# An antibody Fv against a Collimonas helix-turn-helix protein

The starting design is an antibody Fv that sits across the first helix of its target, a helix-turn-helix protein from Collimonas, and reaches the neighbouring loops.

Target: MNYSELIERALGGESVNKKAKEWGIPQPTLDRYVKGKTLPDFEAALTMANAAGIGIEQAVKMLAKEERLRKQNAKKIAAAEKIKTNFNALASYVRARFSYS

Starting design: VH: EVQLQESGPSLVKPSQTLSLTCSVTGDSVDNLGLSWIRKFPGNKLEYMGYILRSGSTGYHPSLKSRISITRDTSKNQHYLQLSSVTTEDTATYYCANFSKNYWGEGTLVTVSA VL: DIVLTQSPATLSVTPGDSVSLSCRASQSVSKFLHWYQQKSHESPRLLIKYATELQSGIPSRFSGSGSGTDFTLSINSVETEDFGMYFCQQDQDTPYTFGGGTKLEIK

Predicted structure:
Amino acid sequence: MNYSELIERALGGESVNKKAKEWGIPQPTLDRYVKGKTLPDFEAALTMANAAGIGIEQAVKMLAKEERLRKQNAKKIAAAEKIKTNFNALASYVRARFSYS
Amino acid sequence: EVQLQESGPSLVKPSQTLSLTCSVTGDSVDNLGLSWIRKFPGNKLEYMGYILRSGSTGYHPSLKSRISITRDTSKNQHYLQLSSVTTEDTATYYCANFSKNYWGEGTLVTVSA
Amino acid sequence: DIVLTQSPATLSVTPGDSVSLSCRASQSVSKFLHWYQQKSHESPRLLIKYATELQSGIPSRFSGSGSGTDFTLSINSVETEDFGMYFCQQDQDTPYTFGGGTKLEIK
């Protein structure tokens, strides 16, 4: 079971609007959790874990794993952008050196 | 109320790709995780895979090389594609939300030469 | 894969009888075990979530118990509308799996 599955189970087939009201979480905040934009704070995590029938130890492990995966993905994206930037710089240098003349 | 309805061909030839649509009414596909489940002759159920509201997918390992579950928010539909089918893929195919409290009616797909 | 073994395969009863259907998992699924009913020519219907949680609209004569590897669906005083197939399903670990089913039929 992963974090995305935890969120889906916590919602229990109900809308984000309904669960946001039930849990006292602003709907835009819960929507960001559901869509993977942000990770929940501790209070929201406890609420969702309880709703999903998951113990707090398991929930903390799942959140920690998800945080690590998101940090790794952010690191990969940053590396890819650096490669793209370096390629564009090289292409510009090659174009300037060889296409003139 | 949320309603799910499968559609697609009832007969597919071996080696072809089986393509099914799950049409959703009463809510947006952005608000529903979805599962595809099939029932073989002899009442054996198999959980094929899912797509979550986040867009994350999970597939049965035995199907992983042949299956794709996708969605189109503008048409409010989910899709199942299963490539390289054989007669062993003959089954009734269901879509259900991830929590499985809403199910489609199911559609029988026969794979035969 | 987690194998769910349902027993008995067929259960023949008279309306009014009380019955219990067994589901055993090959390894612990904690409480992540769910029960479905499927009548002829119908889609499956979720009865019990998380081993014991009766779903909205399901008659109170249905109940679930168990955790870990041994689970039971009980029907107190079977009614004629209850005949059909019953499946357990686990979502503790992927791949999610179903049991082979128990057919509840009229004696």

Binder residues carry H: for the heavy chain or L: for the light chain, and target residues have no prefix. Numbering runs sequentially along each chain, without an antibody numbering scheme.

In CDR-H2, H:Tyr50 and H:Leu52 lie along the helix at Ser4, Glu5 and Glu8, while H:Arg53 forms a salt bridge with Glu8. CDR-H3 meets Glu8 and Gly13. In CDR-L3, L:Asp91 pairs with Arg9, and L:Tyr96 hydrogen-bonds to Glu5 and Arg9.

Every structure here, and every verdict on whether binding rises, falls or holds, is computed rather than measured. Each mutant is built from and compared with the working design, the best one so far.

## The heavy-chain loops near Glu8 and Lys35

Problem: Alanine in place of H:Gly33, threonine in place of H:Lys100 and tyrosine in place of L:Gln92 would together impair recognition of the target. True?

Solution: Not true; predicted recognition improves, and this mutant becomes the working design. H:33 in CDR-H1 still grazes Glu8, L:92 still grazes Met1, and H:100 makes no lasting contact. H:Tyr50 gains a hydrogen bond to Glu5, but this mutant alone cannot show which swap helps.

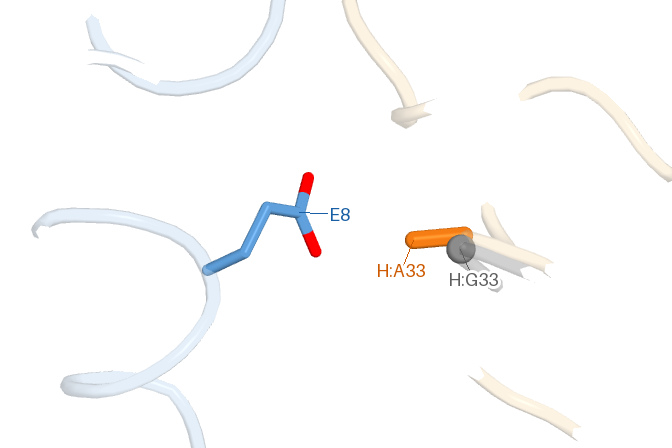
Alanine in place of H:Gly33 near Glu8, with the old side chain gray, the new one orange and target residues blue. Only one of the repeated predictions is pictured each time, with dashes for its possible hydrogen bonds; the description keeps to bonds found in a majority of the models.

Problem: Does threonine in place of H:Ser54 tend to improve or spoil binding?

Solution: It is predicted to spoil it badly. Both side chains rest against Lys35, but neighbouring H:Arg53 loses hydrogen bonds to Glu8 and the Glu14 backbone. Threonine's extra methyl group may shift this part of CDR-H2.

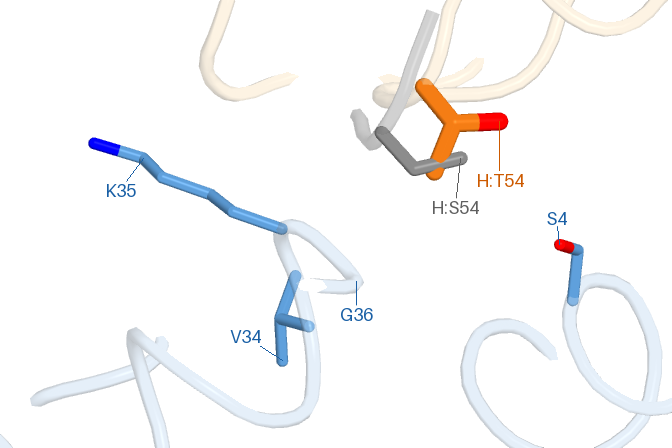
Threonine in place of H:Ser54, with Ser4, Val34, Lys35 and Gly36.

Problem: What is your best estimate: does glutamate in place of H:Leu52 strengthen, weaken or preserve binding?

Solution: It weakens it greatly, by this computed estimate. Leucine lies against Ser4 and Glu8, whereas the mutant cannot be placed reliably on the target. The swap probably costs a nonpolar fit and brings negative charge close to Glu5 and Glu8.

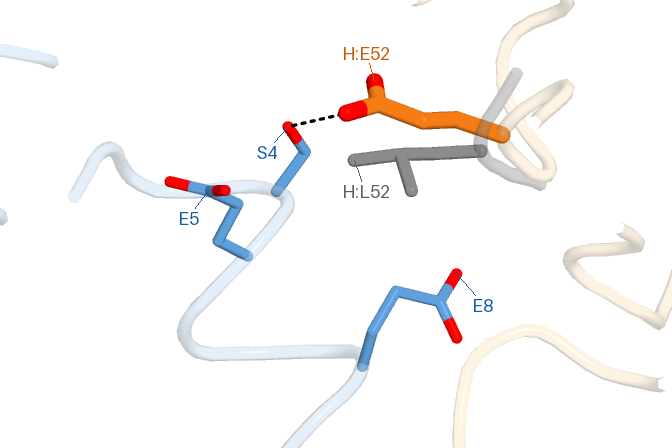
Glutamate in place of H:Leu52, with Ser4, Glu5 and Glu8.

Problem: With tyrosine in place of H:Asp30, is the mutant a stronger binder than the working design, or a weaker one?

Solution: A weaker one, as predicted. The CDR-H1 aspartate brushes Lys35, while tyrosine brushes Gln27 instead. Losing an acid near that lysine may matter, though such faint contacts explain little.

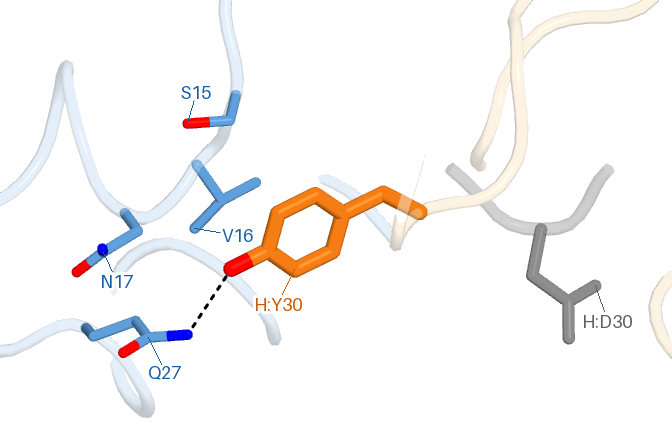
Tyrosine in place of H:Asp30, with Ser15, Val16, Asn17 and Gln27, the old binder overlaid on the new pose.

Problem: How does glycine in place of H:Ala33 look for binding?

Solution: Poor; predicted binding deteriorates. Alanine only skims Glu8, and glycine actually gains a backbone hydrogen bond to it, but H:Ser54 loses its contact with Lys35. This reversal isolates one earlier swap and supports keeping alanine, perhaps because it steadies the loop.

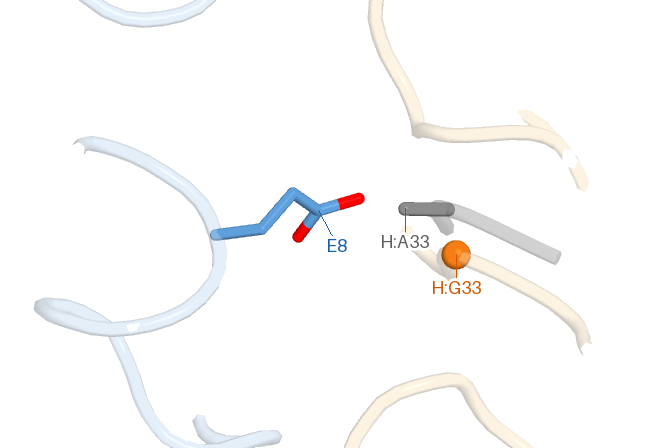
Glycine in place of H:Ala33, beside Glu8.

Problem: Before lysine in place of H:Arg53 and glutamate in place of H:Tyr102 go on the order sheet, do they hurt binding?

Solution: Yes, predicted binding suffers. Lysine keeps the Glu8 salt bridge and the hydrogen bonds but loses arginine's contact with Val34. H:102 in CDR-H3 has no regular target partner either way. Charge alone may not replace arginine's reach, though either swap could be responsible.

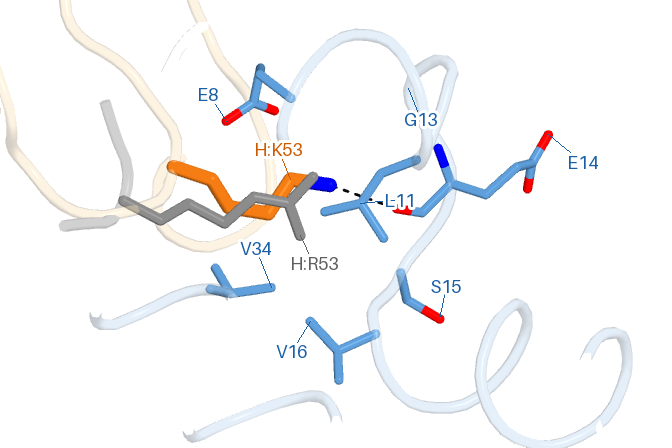
Lysine in place of H:Arg53, with target residues including Glu8, Leu11, Glu14 and Val34.

Problem: Threonine in place of H:Asn31 and tyrosine in place of H:Leu52 would impair recognition. True?

Solution: True; predicted recognition is sharply impaired. Threonine gives up a slight touch on Lys35. The new tyrosine keeps leucine's partners and hydrogen-bonds to Glu5, but H:Tyr50 loses its hold on that glutamate, and H:Ser54 leaves Lys35. The larger ring may displace its neighbours, although it is not tested alone.

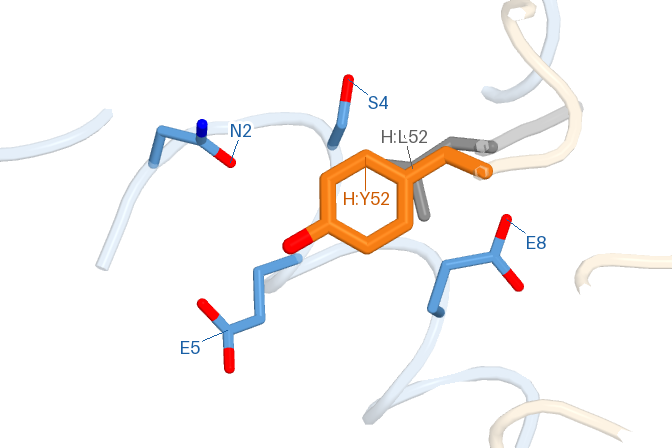
Tyrosine in place of H:Leu52, with Asn2, Ser4, Glu5 and Glu8.

Problem: Could you tell me whether valine in place of H:Ser56, with tyrosine in place of H:Gly58, tends to improve or spoil binding?

Solution: The pair is predicted to improve it, and both swaps join the working design. At this end of CDR-H2, serine only grazes Ser4, whereas valine sits against it. H:58 makes no consistent contact before or after. Fuller packing is a plausible cause, but the two contributions cannot be separated.

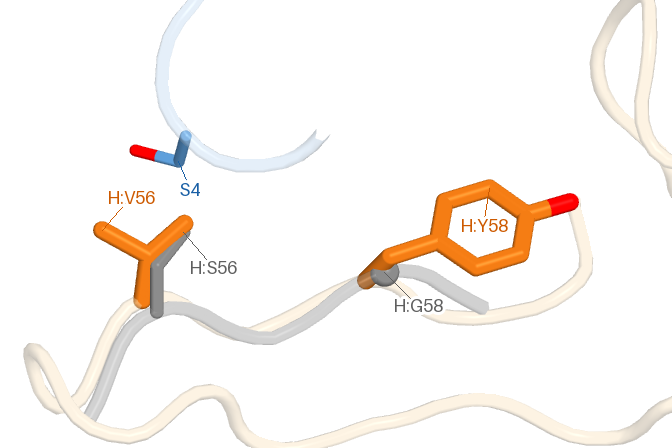
Valine in place of H:Ser56 and tyrosine in place of H:Gly58, with Ser4.

## CDR-L3 at Arg9 and CDR-H1 at Lys35

Problem: By your best estimate, do tryptophan in place of L:Asp91 and arginine in place of L:Tyr96 strengthen, weaken or preserve binding?

Solution: They weaken it greatly, by this prediction. Tryptophan keeps the packing and backbone hydrogen bond with Arg9 but cannot form the salt bridge. The new arginine loses tyrosine's hydrogen bonds to Glu5 and Arg9. Together they remove much of the polar support for Arg9, which likely explains the drop.

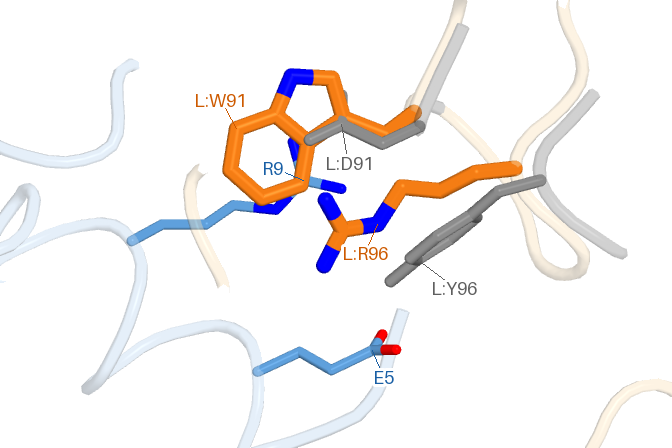
Tryptophan in place of L:Asp91 and arginine in place of L:Tyr96, with Glu5 and Arg9.

Problem: Which better describes the mutant with tyrosine in place of H:Asn31: a stronger binder or a weaker one?

Solution: A stronger one in the prediction, so it becomes the working design. Asparagine merely brushes Lys35, while the ring lies against it, a good match for lysine's long hydrocarbon stem. H:Asp30 trades a backbone hydrogen bond to Lys35 for a salt bridge, and H:Tyr50 gains a hydrogen bond to Asn2. These gains apparently outweigh H:Asp30 nearing the like-charged Asp31 and H:Arg53 losing its Glu8 packing and Glu14 hydrogen bond.

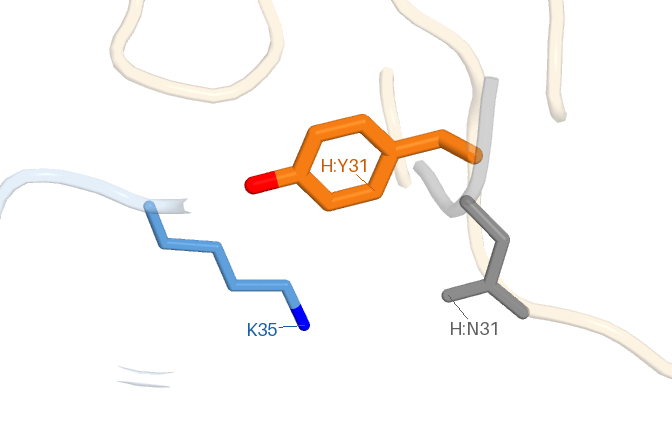
Tyrosine in place of H:Asn31, beside Lys35.

Problem: How does arginine in place of L:Tyr96 look on its own?

Solution: Very poor; predicted binding falls steeply. Tyrosine rests on Glu5 and hydrogen-bonds to both Glu5 and Arg9. Arginine forms a salt bridge with Glu5 but puts positive charge near Arg9, and H:Phe98 loses contact with Arg9. A neutral hydroxyl seems better suited to serving two opposite charges.

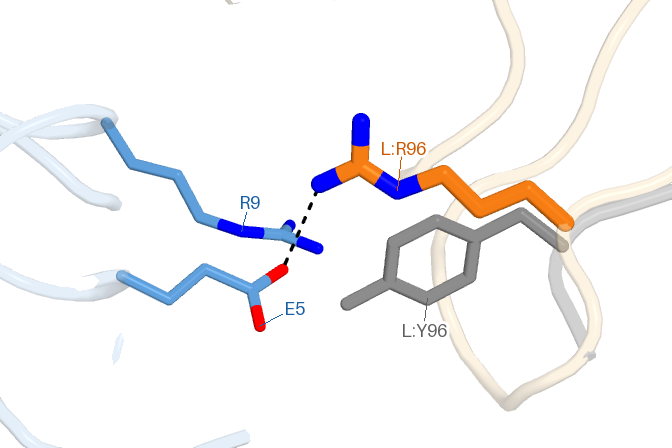
Arginine in place of L:Tyr96, with Glu5 and Arg9.

Problem: Before we order tryptophan in place of H:Tyr31 with glutamate in place of L:Asp91, does the pair hurt binding?

Solution: Yes, binding is expected to suffer. Glutamate keeps aspartate's contacts with Arg9, but tryptophan loses touch with Lys35. The H:Asp30 salt bridge and H:Phe98's contact with Arg9 also go. The losses at Lys35 suggest a poorer fit for tryptophan, without clearing the longer acid.

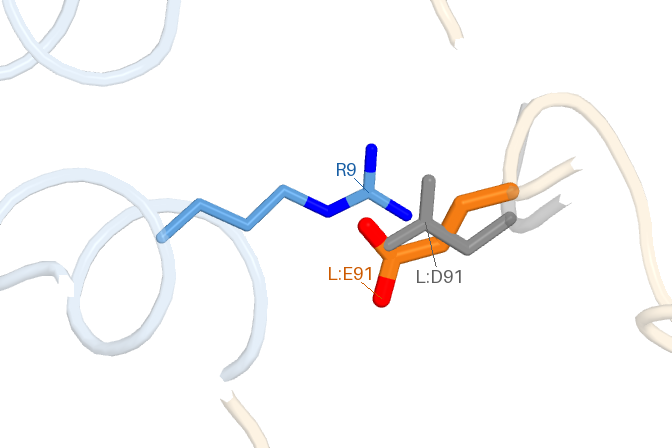
Glutamate in place of L:Asp91, beside Arg9.

## The helix face and its rim

Problem: Glutamine in place of H:Asp30 and asparagine in place of H:Leu52 would impair recognition. True?

Solution: True, and severely so in the prediction. No dependable pose emerges, so the new contacts are unknown. The swaps remove the acid paired with Lys35 and the nonpolar side chain covering Ser4, Glu5 and Glu8. Either loss could matter.

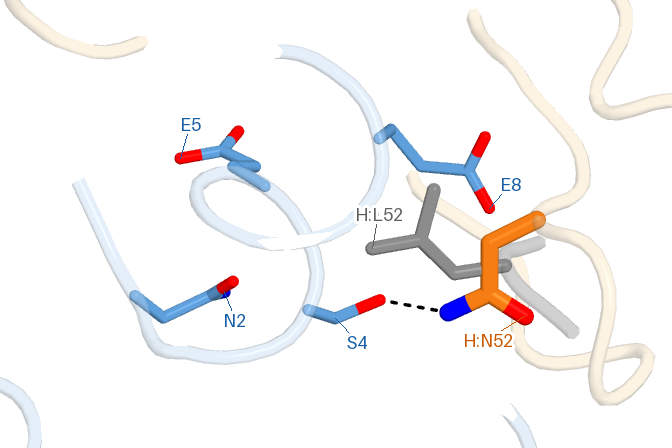
Asparagine in place of H:Leu52, with Asn2, Ser4, Glu5 and Glu8.

Problem: Do phenylalanine in place of H:Tyr31, valine in place of L:Tyr50 and asparagine in place of L:Tyr96 tend to improve or spoil binding?

Solution: They are predicted to spoil it badly, leaving the pose uncertain. In the working design, H:Tyr31 leans on Lys35, L:Tyr50 in CDR-L2 skims Arg9, and L:Tyr96 links Glu5 and Arg9. Asparagine may be too short to make that link, but no single swap can be blamed.

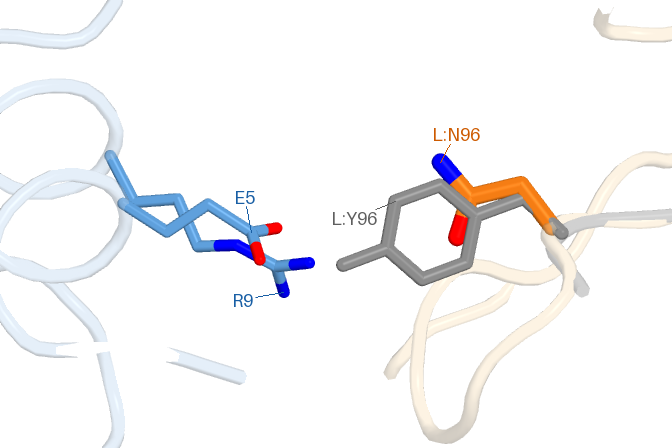
Asparagine in place of L:Tyr96, with Glu5 and Arg9, the mutant overlaid on the earlier design's pose.

Problem: Would you estimate that aspartate in place of H:Asn101 and arginine in place of L:Lys49 strengthen, weaken or preserve binding?

Solution: They weaken it greatly, by the computed estimate. The CDR-H3 asparagine grazes Gly13 and the framework lysine grazes Gly12; neither replacement holds a contact. Elsewhere, H:Asp30 and H:Tyr31 lose their grip on Lys35. The faint local contacts do not explain so large an effect.

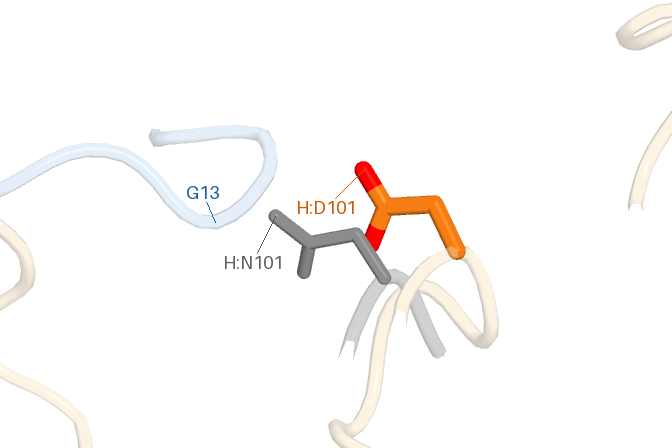
Aspartate in place of H:Asn101, near Gly13.

Problem: Do alanine in place of H:Leu52 and asparagine in place of H:Ser54 give a stronger binder or a weaker one?

Solution: A much weaker one, as modelled. Alanine only skims Ser4 and Glu8 and no longer reaches Glu5. Asparagine keeps serine's contacts with Ser4 and Lys35 but loses the backbone hydrogen bond with Val34. H:Asp30 and H:Tyr31 also lose their hold on Lys35. Together, the swaps probably unsettle the fit of CDR-H2.

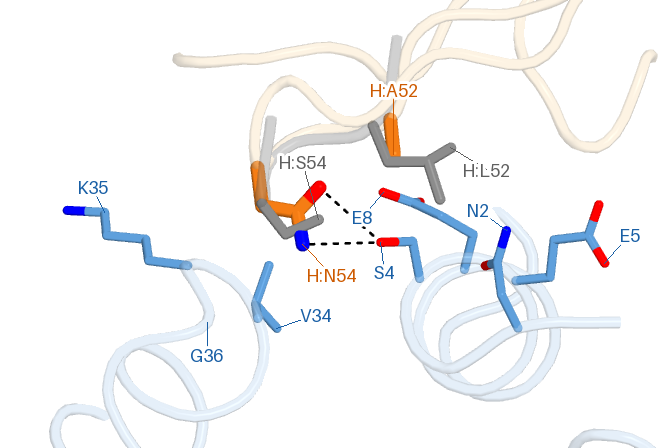
Alanine in place of H:Leu52 and asparagine in place of H:Ser54, with target residues including Ser4, Glu5, Glu8, Val34 and Lys35.

Problem: How do valine in place of H:Ala33, tyrosine in place of H:Phe98 and asparagine in place of L:Asp91 look for binding?

Solution: Very poor; predicted binding deteriorates sharply, and the complex cannot be modelled with confidence. In the working design, alanine sits against Glu8, phenylalanine covers Glu5, Glu8 and Arg9, and aspartate pairs with Arg9. Added bulk and lost charge are both plausible causes.

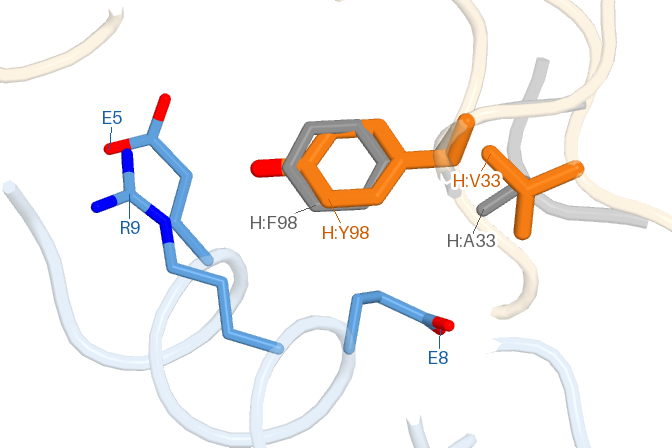
Valine in place of H:Ala33 and tyrosine in place of H:Phe98, with Glu5, Glu8 and Arg9.

Problem: Before ordering glycine in place of H:Tyr31, tyrosine in place of H:Phe98 and arginine in place of L:Phe32, tell me: do they hurt binding?

Solution: Yes, predicted binding suffers. H:Tyr98 keeps phenylalanine's packing and adds hydrogen bonds to Glu5 and Arg9, but glycine abandons Lys35. In CDR-L1, arginine trades phenylalanine's contact with Ile54 for one with the like-charged Arg9, which loses its salt bridge to L:Asp91. These losses may mask any benefit from the hydroxyl.

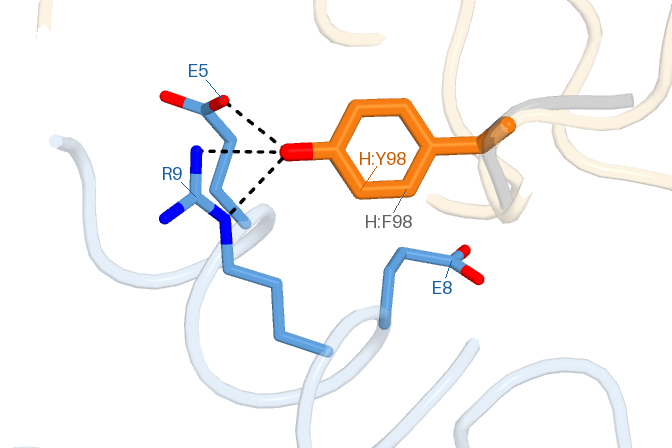
Tyrosine in place of H:Phe98, with Glu5, Glu8 and Arg9.

## What this target wants from a binder

The best design overall is the working design, carrying H:Tyr31, H:Ala33, H:Val56, H:Tyr58, H:Thr100 and L:Tyr92. Its interface is confidently modelled, and it is predicted to bind far better than the start.

Final design: VH: EVQLQESGPSLVKPSQTLSLTCSVTGDSVDYLALSWIRKFPGNKLEYMGYILRSGVTYYHPSLKSRISITRDTSKNQHYLQLSSVTTEDTATYYCANFSTNYWGEGTLVTVSA VL: DIVLTQSPATLSVTPGDSVSLSCRASQSVSKFLHWYQQKSHESPRLLIKYATELQSGIPSRFSGSGSGTDFTLSINSVETEDFGMYFCQQDYDTPYTFGGGTKLEIK

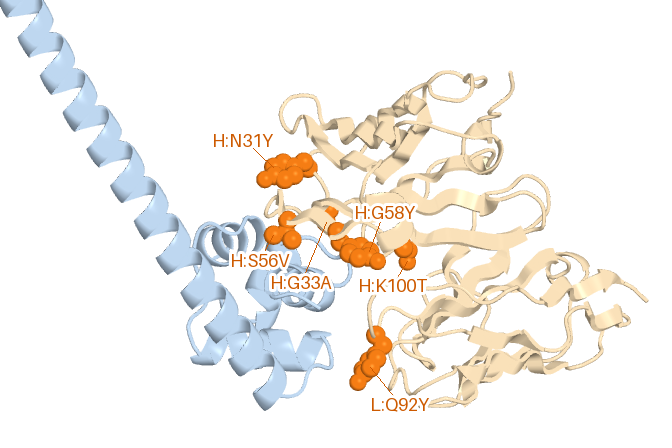
The whole final complex, with the target pale blue, the binder pale orange and side chains that differ from the start as orange spheres.

Ser4, Glu5, Glu8 and Arg9 form the centre of the site. The predictions favor covering them with a medium-sized nonpolar leucine at H:52 and aromatic rings at H:50 and H:98, with a small alanine at H:33 and probably valine at H:56. They favor arginine at H:53 opposite Glu8, aspartate at L:91 opposite Arg9, and a neutral tyrosine at L:96 linking Glu5 and Arg9. At Lys35, they favor aspartate at H:30, tyrosine at H:31 and a small serine at H:54.

The clearest things to avoid, by these predictions, are an acid at H:52, branching at H:54, glycine at H:33, tyrosine at H:30 and positive charge at L:96 beside Arg9. Preferences drawn from combined swaps are less certain. Throughout, a new hydrogen bond or salt bridge is a poor guide when neighbouring contacts are lost with it.